Interviewer: The target is the NigD-like C-terminal beta sandwich domain-containing protein from Bacteroides: MKTMIKKIFLACLSVTMLVGFQSCNDDDGYSLGDFWISYATVVREGNTYSLKLDSGQKLWVGAGWINYNSVDGQRVVADYTILGDNYNGYDHIVKVNYLYEILTKNVEFVKSEEDDKKFGNDGIPSVNEMWVSNDYLNIKFTYRLPSEAKAHKVSLVENQLKESPDDSSIYLEFRYNTYNNNSSYVSNSMASFNLNTIDLSGKTGIKILWKNEKGEESTIDVPLKNIDNKKIDVESDKKANLE

The starting minibinder is: MRRRRRRFTVTVEAVIEIINGRLTLLVVLIIRDDDGNRIRYVVIINIDDGDETVIELQDDPDDEDDLEEFEEVFKKFIKFLKEFIKFIKKFLKK

Modelled complex:
Amino acid sequence: MKTMIKKIFLACLSVTMLVGFQSCNDDDGYSLGDFWISYATVVREGNTYSLKLDSGQKLWVGAGWINYNSVDGQRVVADYTILGDNYNGYDHIVKVNYLYEILTKNVEFVKSEEDDKKFGNDGIPSVNEMWVSNDYLNIKFTYRLPSEAKAHKVSLVENQLKESPDDSSIYLEFRYNTYNNNSSYVSNSMASFNLNTIDLSGKTGIKILWKNEKGEESTIDVPLKNIDNKKIDVESDKKANLE
Amino acid sequence: MRRRRRRFTVTVEAVIEIINGRLTLLVVLIIRDDDGNRIRYVVIINIDDGDETVIELQDDPDDEDDLEEFEEVFKKFIKFLKEFIKFIKKFLKK
């Protein structure tokens, strides 16, 4: 009873209190009840972090989840509230409400048959979207849930055992390793691959190759231009399923 | 040094949340004068120990003399916030 009354009182105090003596137009229009959902990249700032949106806007984290155990370059879907604009060279100062981590990896290399085996080449149920933002190649795909406690591996690799078919595109392979540990259940996921580990000098585009579940090679052309308007679906999948 | 008295409008929005296991008061305060100047303050206070952070965000004005009057209004509001925190702490101890 007493604890419930305290909970009700605290909930009432979370209601926005507006005290104004004269009405004026407020161009910034920000409320503590508002929030935005955006793709972002974590940037380490000494003992804390900031967020760089795919639009290029920079967010200073002034409140909320300040002690998030941040890793530089981690891709996230950020849920945030804008507290104000133009803070110390940042476009906004924000309260971070939550961060949904995206599986974030470097583009890697196949340099040997041992590497080739490590990355695997299992069939991928579907590849739904691919795009570039902020030096990351982002992939939305479906995968088979592991039947055991071992996570499946997804990788984006440059295969140095093969000659490039041409000089104008970079060829990357989206690799899937199930470790022979599959179920009949399919789930959605997203991964982001840091393109800064490969040399894109003189290239006009990226060609991505992957194997489908019929064993056929699939390919798609991905432009190098930054895409900042991708629709965000908040994934509910457990990240323990993929590495 | 005598100034013409100005009218100030104060807009306040506040929430209390538990952030990282600590009860936190977050306040956005906008102080406006009748000349179109405004300063936005973000005030973050850990209710348990009173540790506070104040962030000042100024939109347009470059007039340094106006800042002194805004600071006086802000100081009055901070005094009010500190009394409000005492109330919150008393309520939670019951």

Designer: All structures and binding effects here are model predictions, not experimental findings.

Interviewer: Estimate whether R7L, R38K and L57M together improve, impair or maintain binding.

Designer: They likely impair it, so we keep the starting design. On the binder's fourth strand, L57 rests against target G84 and Y87; methionine keeps G84 but trades Y87 for I93. Binder positions 7 and 38 give up only faint contacts. Losing the aromatic neighbour may matter, though no mutation is isolated.

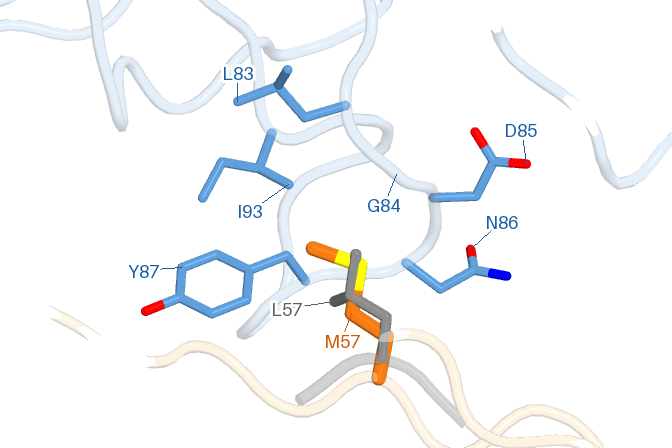
L57M near target G84, Y87 and I93, with the old side chain gray, the new one orange and target residues blue. Dashes in these pictures mark polar contacts in a single prediction; the text follows the consensus of the predictions, so the two can differ.

Interviewer: Does the T9I, I19L, N20D variant lose affinity for the target?

Designer: No, it gains a great deal of predicted affinity and becomes the baseline. In a binder loop, N20 hydrogen-bonds to target N67, whereas D20 settles against G64 and W65 and bonds to the backbone of W65 and I66. A carboxylate is well suited to accepting backbone hydrogen bonds. On the first strand, L19 moves from target G64 to K95, and I9 lets go of Q22. The aspartate is a plausible contributor, but the gain belongs to the trio.

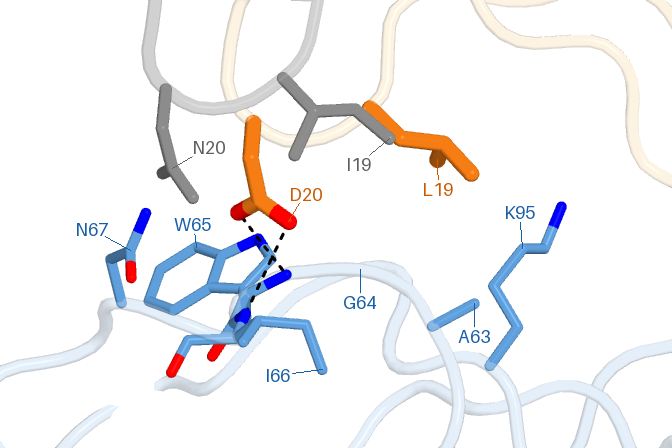
N20D and I19L beside target G64, W65, I66, N67 and K95.

Interviewer: Is I16A with G50V and E56I an upgrade over the baseline?

Designer: No, it's a predicted downgrade. First-strand I16 only grazes target L13, and alanine makes a backbone hydrogen bond to S14 instead. Binder positions 50 and 56, on the fourth strand, have no lasting target contact before or after. The contacts don't explain this loss.

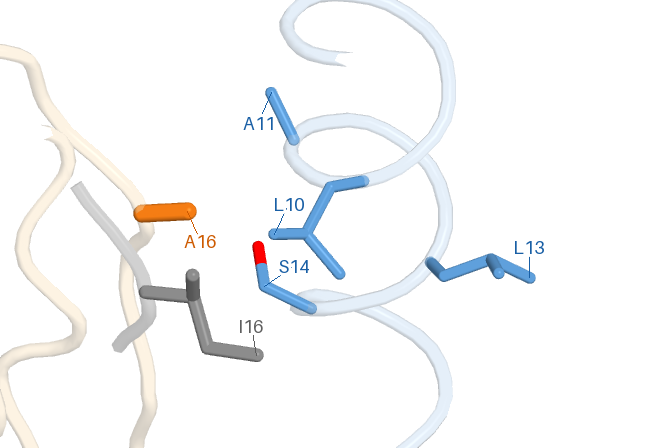
I16A near target L13 and S14.

Interviewer: Would R2T, A14S and K94Q be a step backward?

Designer: No, more like standing still in the predictions, so the baseline stays. First-strand A14 brushes target L32, while serine hydrogen-bonds to the backbone of target V15. At the binder's tail, Q94 makes a backbone bond to target K6, and position 2 remains out of contact. Extra hydrogen bonds need not pay, perhaps because water already satisfies those groups.

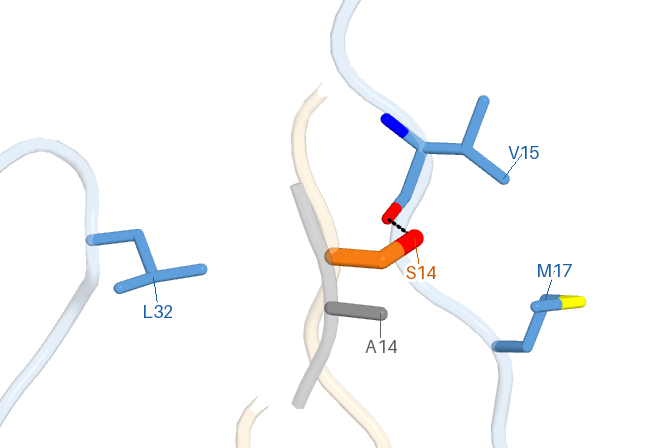
A14S with target V15, M17 and L32.

Interviewer: What is your estimate for E17K, I55K and L57F?

Designer: They likely impair binding severely, and no reliable bound arrangement emerges. In the baseline, first-strand E17 forms a salt bridge with target K95, so lysine would put like charges together. Fourth-strand I55 lies against target Y87 and I93, an oily surface ill suited to a charge, and phenylalanine adds bulk next door. Any of these could contribute.

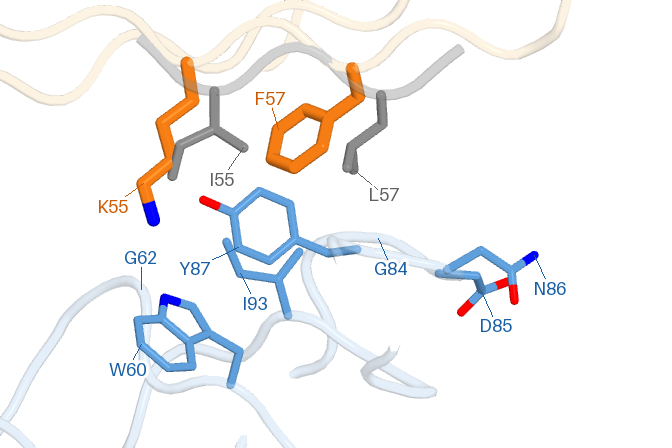
L57F and I55K laid onto the baseline's pose, near target G84, Y87 and I93.

Interviewer: Does the D20N, I31L, F91A variant lose affinity?

Designer: Yes, much of the predicted affinity is lost, and the binder shifts. Asparagine bonds to the backbone of target G64 instead of W65 and I66. In the binder's helix, alanine removes the ring that F91 lays against target F9. Second-strand position 31 stays off the interface. Either the loop or the helix change could be costly.

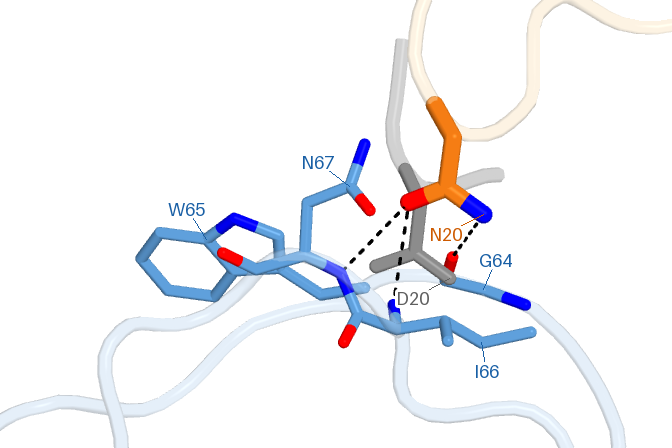
D20N beside target G64, W65, I66 and N67.

Interviewer: Are A14Y, I16L and V28A an upgrade?

Designer: No, the model makes them a downgrade. Tyrosine swaps a faint touch on target L32 for a hydrogen bond to the C12 backbone, and L16 still only skims target L13. On the second strand, A28 meets target L32 as valine does. The smaller side chain may cover that leucine less well, but the contacts offer no clear cause.

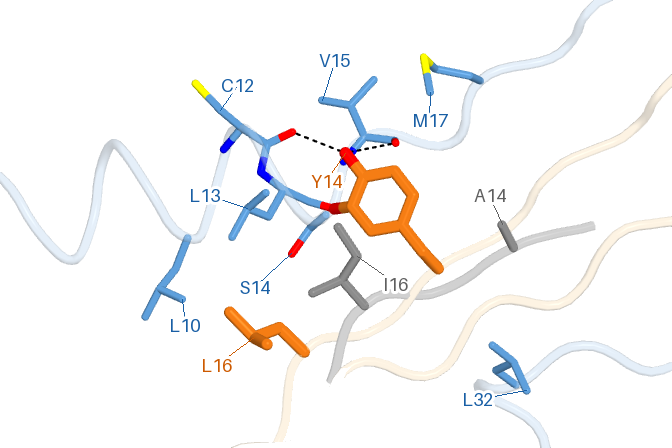
A14Y and I16L near target C12, L13 and L32.

Interviewer: Would A14V, E17T and L57S set the binder back?

Designer: Yes, predicted binding worsens. All three positions end up without a stable target contact: threonine gives up the salt bridge to K95, and small, polar serine leaves G84 and Y87. The binder moves, and its third-strand R40 loses a salt bridge to target D28. Both charge pairing and nonpolar packing seem to suffer.

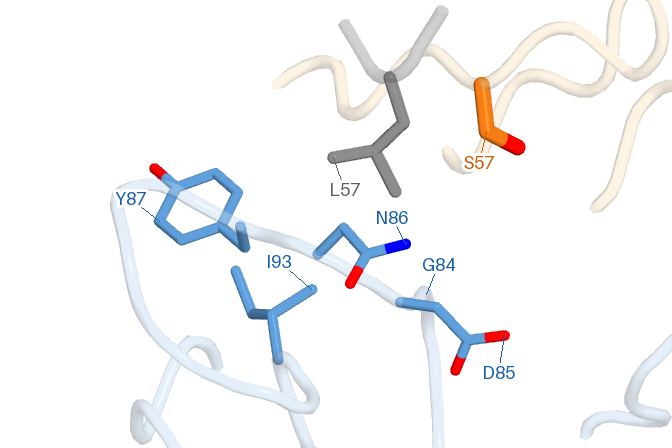
L57S near target G84, Y87 and I93.

Interviewer: Do V15I, I18T and L57R improve, impair or maintain binding?

Designer: They likely impair it. First-strand V15 sits against target L32, which isoleucine only grazes, and position 18 makes no steady contact either way. Arginine at 57 leaves target G84 and Y87. As the binder shifts, its I55 loses Y87 too, and R40 parts from D28. As with serine, a polar residue at 57 appears to unsettle a wider area.

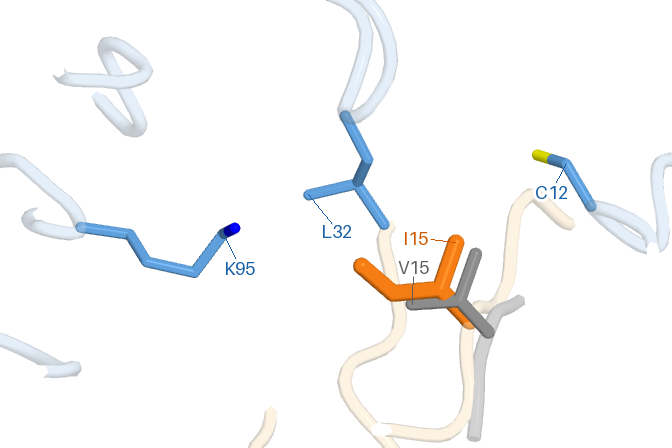
V15I near target L32 and K95, with the old binder laid onto the new pose.

Interviewer: Is affinity lost with A14Q, V15I and D20K?

Designer: Yes, the predicted loss is large, and the model cannot place the binder with confidence. Lysine cannot accept the hydrogen bonds that D20 takes from the backbone of target W65 and I66. That is a reasonable suspect, although the other mutations also alter the strand beside target L32.

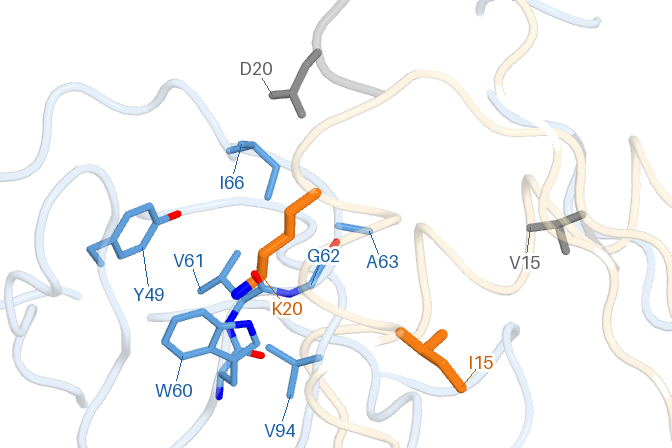
D20K and V15I laid onto the baseline's pose, with target W60, V61, G62, A63 and I66.

Interviewer: Would V15F, I18Y and L57R upgrade the baseline?

Designer: No, they're a steep predicted downgrade. Phenylalanine reaches past target L32 to C12 and G33, while Y18 finds no partner. R57 again sits apart from the target, and the shifted binder again loses the I55 contact with Y87 and the R40 bridge to D28. This fares worse than the earlier L57R round, so the bulky rings at 15 and 18 may add a penalty.

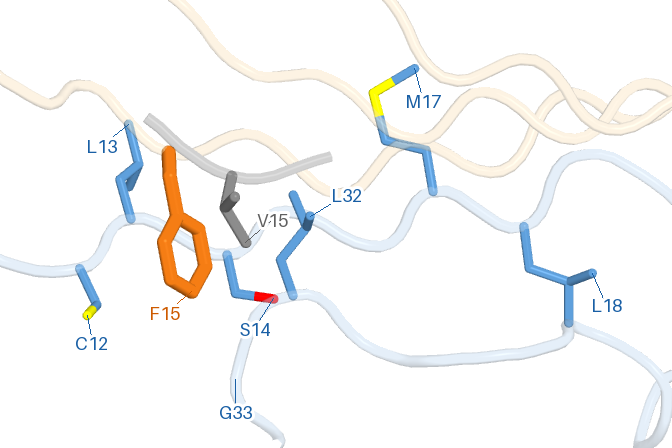
V15F with target C12, L32 and G33.

Interviewer: Would E17H, F91D and K94Q be a step backward?

Designer: Yes, predicted binding worsens sharply. Histidine still touches target K95 but lacks the negative charge for a salt bridge. Aspartate in the helix abandons target F9, and Q94 holds no contact. The pose changes, with binder L19 leaving K95 and D20 losing its bond to the W65 backbone. K94Q also appears in a neutral round, which points suspicion toward the other two.

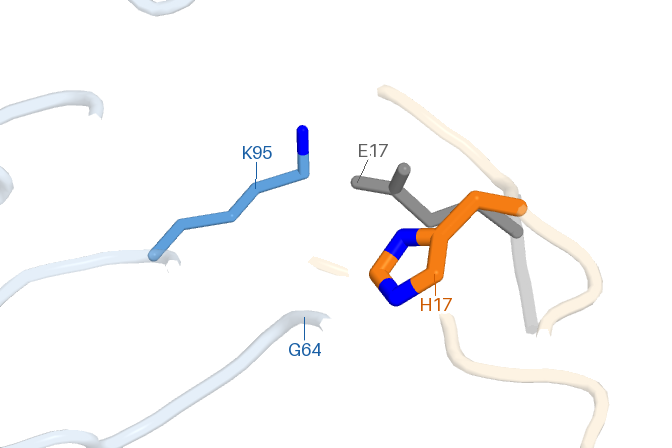
E17H near target G64 and K95, with the old binder laid onto the new pose.

Interviewer: How would you estimate E13V, I18Q and L19E?

Designer: They likely impair binding badly, leaving no dependable pose. First-strand E13 hydrogen-bonds to target S31 and the L32 backbone, which valine's side chain cannot do. L19 rests on target K95; glutamate might pair with that lysine, but it would also sit among binder E17 and D20, both acidic. Position 18 has no contact to lose. The causes can't be separated.

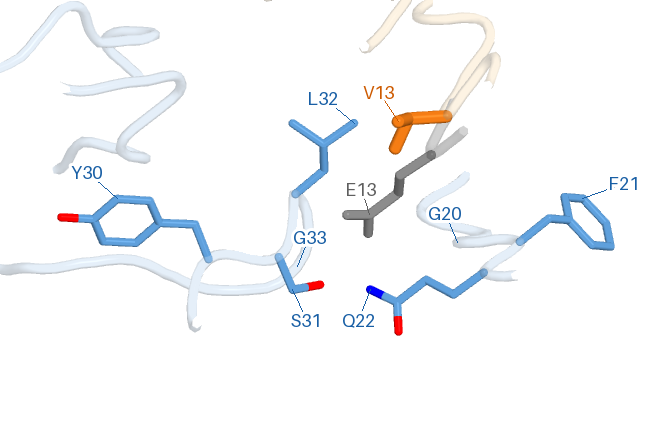
E13V laid onto the baseline's pose, near target Y30, S31 and L32.

Interviewer: Does the A14S, I55Y, K93R variant lose affinity?

Designer: No, it gains predicted affinity and becomes the baseline. Tyrosine keeps isoleucine's contacts with target Y87 and I93 and extends to W60 and G62, so a broad ring seems to suit this aromatic patch. The binder shifts, bringing its I44 against target A63. S14 only brushes target L32, and R93, in the helix, drops a faint contact with K6. Tyrosine is the likeliest contributor, though it is not tested alone.

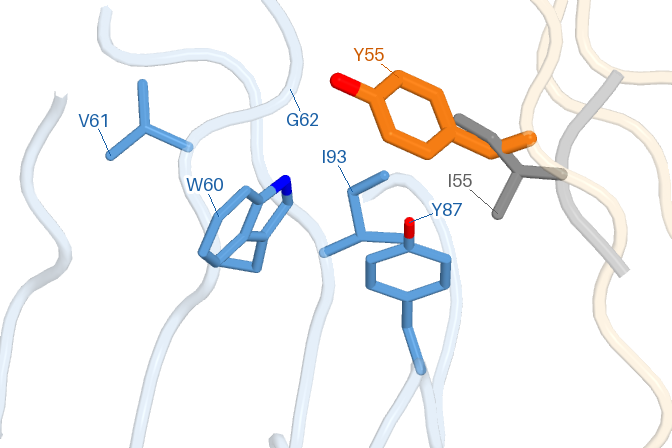
I55Y among target W60, G62, Y87 and I93.

Interviewer: Are D20N, I44M and F91L an upgrade on that baseline?

Designer: No, they're expected to be a downgrade. Asparagine keeps the backbone bonds to target W65 and I66 this time, but stops nestling against G64 and W65. Third-strand M44 adds target G62 to A63, while L91 loses the contact F91 now makes with target K6. The binder moves, and Y55 loses target W60. Methionine may crowd the tyrosine, since both reach G62.

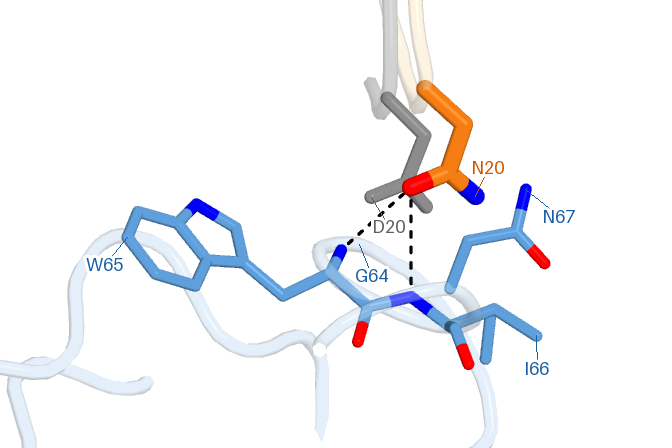
D20N near target G64, W65, I66 and N67.

Interviewer: Would D20L, I30L and F91L be a step backward?

Designer: Yes, a long one in the predictions, with no trustworthy pose. Leucine at 20 has no polar group to offer the backbone of target W65 and I66. The other mutations reshape second-strand I30, which lies against target D26, and remove the ring beside target K6. Losing the loop's hydrogen bonds is a plausible cause, but not a proven one.

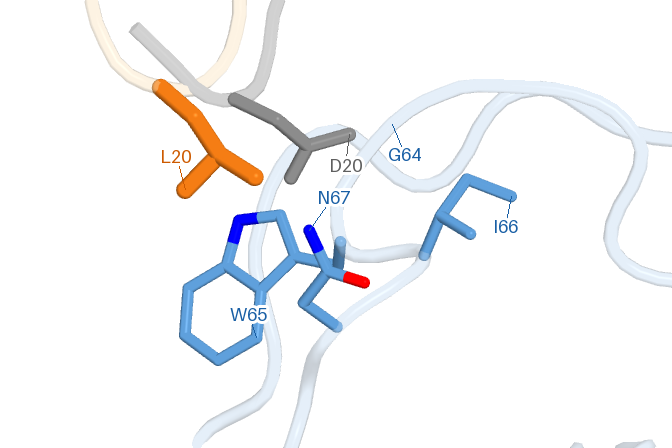
D20L laid onto the baseline's pose, beside target G64, W65 and I66.

Interviewer: Estimate the effect of L25F, L26F and R40H on binding.

Designer: They likely impair it heavily. R40 forms salt bridges with target D26 and D28; shorter, mostly neutral histidine loses them but keeps the bond to the L83 backbone. On the second strand, F26 spreads from target L83 to L32, A63 and K95, while position 25 stays out of contact. The binder shifts, and the wider packing apparently cannot make up for the lost charge pairing.

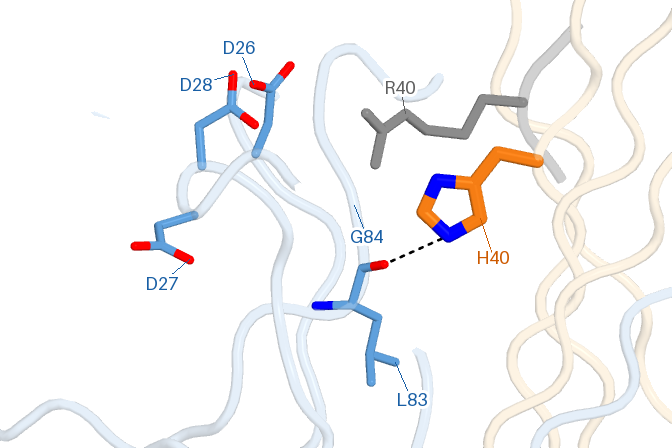
R40H near target D26, D28 and L83.

Interviewer: Which design comes out best?

Designer: The one carrying T9I, A14S, I19L, N20D, I55Y and K93R. It has a confidently modelled interface and is predicted to bind far better than the starting design: MRRRRRRFIVTVESVIEILDGRLTLLVVLIIRDDDGNRIRYVVIINIDDGDETVYELQDDPDDEDDLEEFEEVFKKFIKFLKEFIKFIKKFLRK

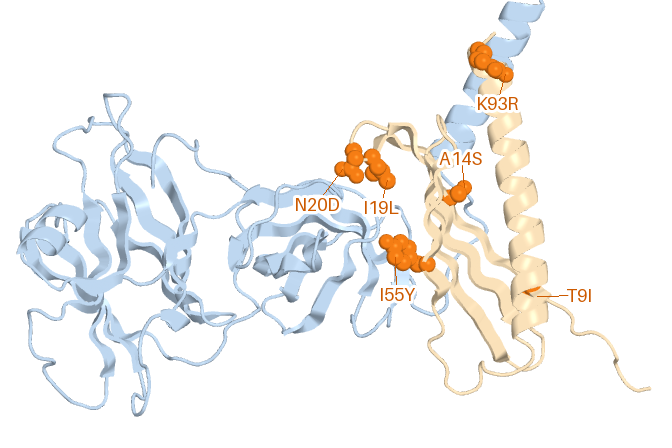
The whole final complex, with the target pale blue, the binder pale orange and side chains that differ from the start as orange spheres.

Interviewer: What does this target want from a binder?

Designer: The predictions favor a sheet with polar anchors around nonpolar contacts, though grouped mutations make each preference an inference. The anchors are binder D20 on the backbone of target W65 and I66, E13 at S31 and L32, E17 opposite K95, and arginines, notably R40, facing the acidic D26 to D28 loop.

For packing, they favor tyrosine at binder position 55 against target W60, G62, Y87 and I93, with leucine at 57 beside it. Modest aliphatic side chains suit the rest: binder V15 and V28 on target L32, L19 on K95, L26 and V42 on L83, and I44 on A63. Phenylalanine is worth keeping at binder position 91.

They disfavor removing or reversing the anchors' charges, putting lysine at 55 or polar residues at 57, and adding bulky rings at 15 or 26. More contacts alone do not assure better predicted binding, especially when the binder shifts and gives up its anchors.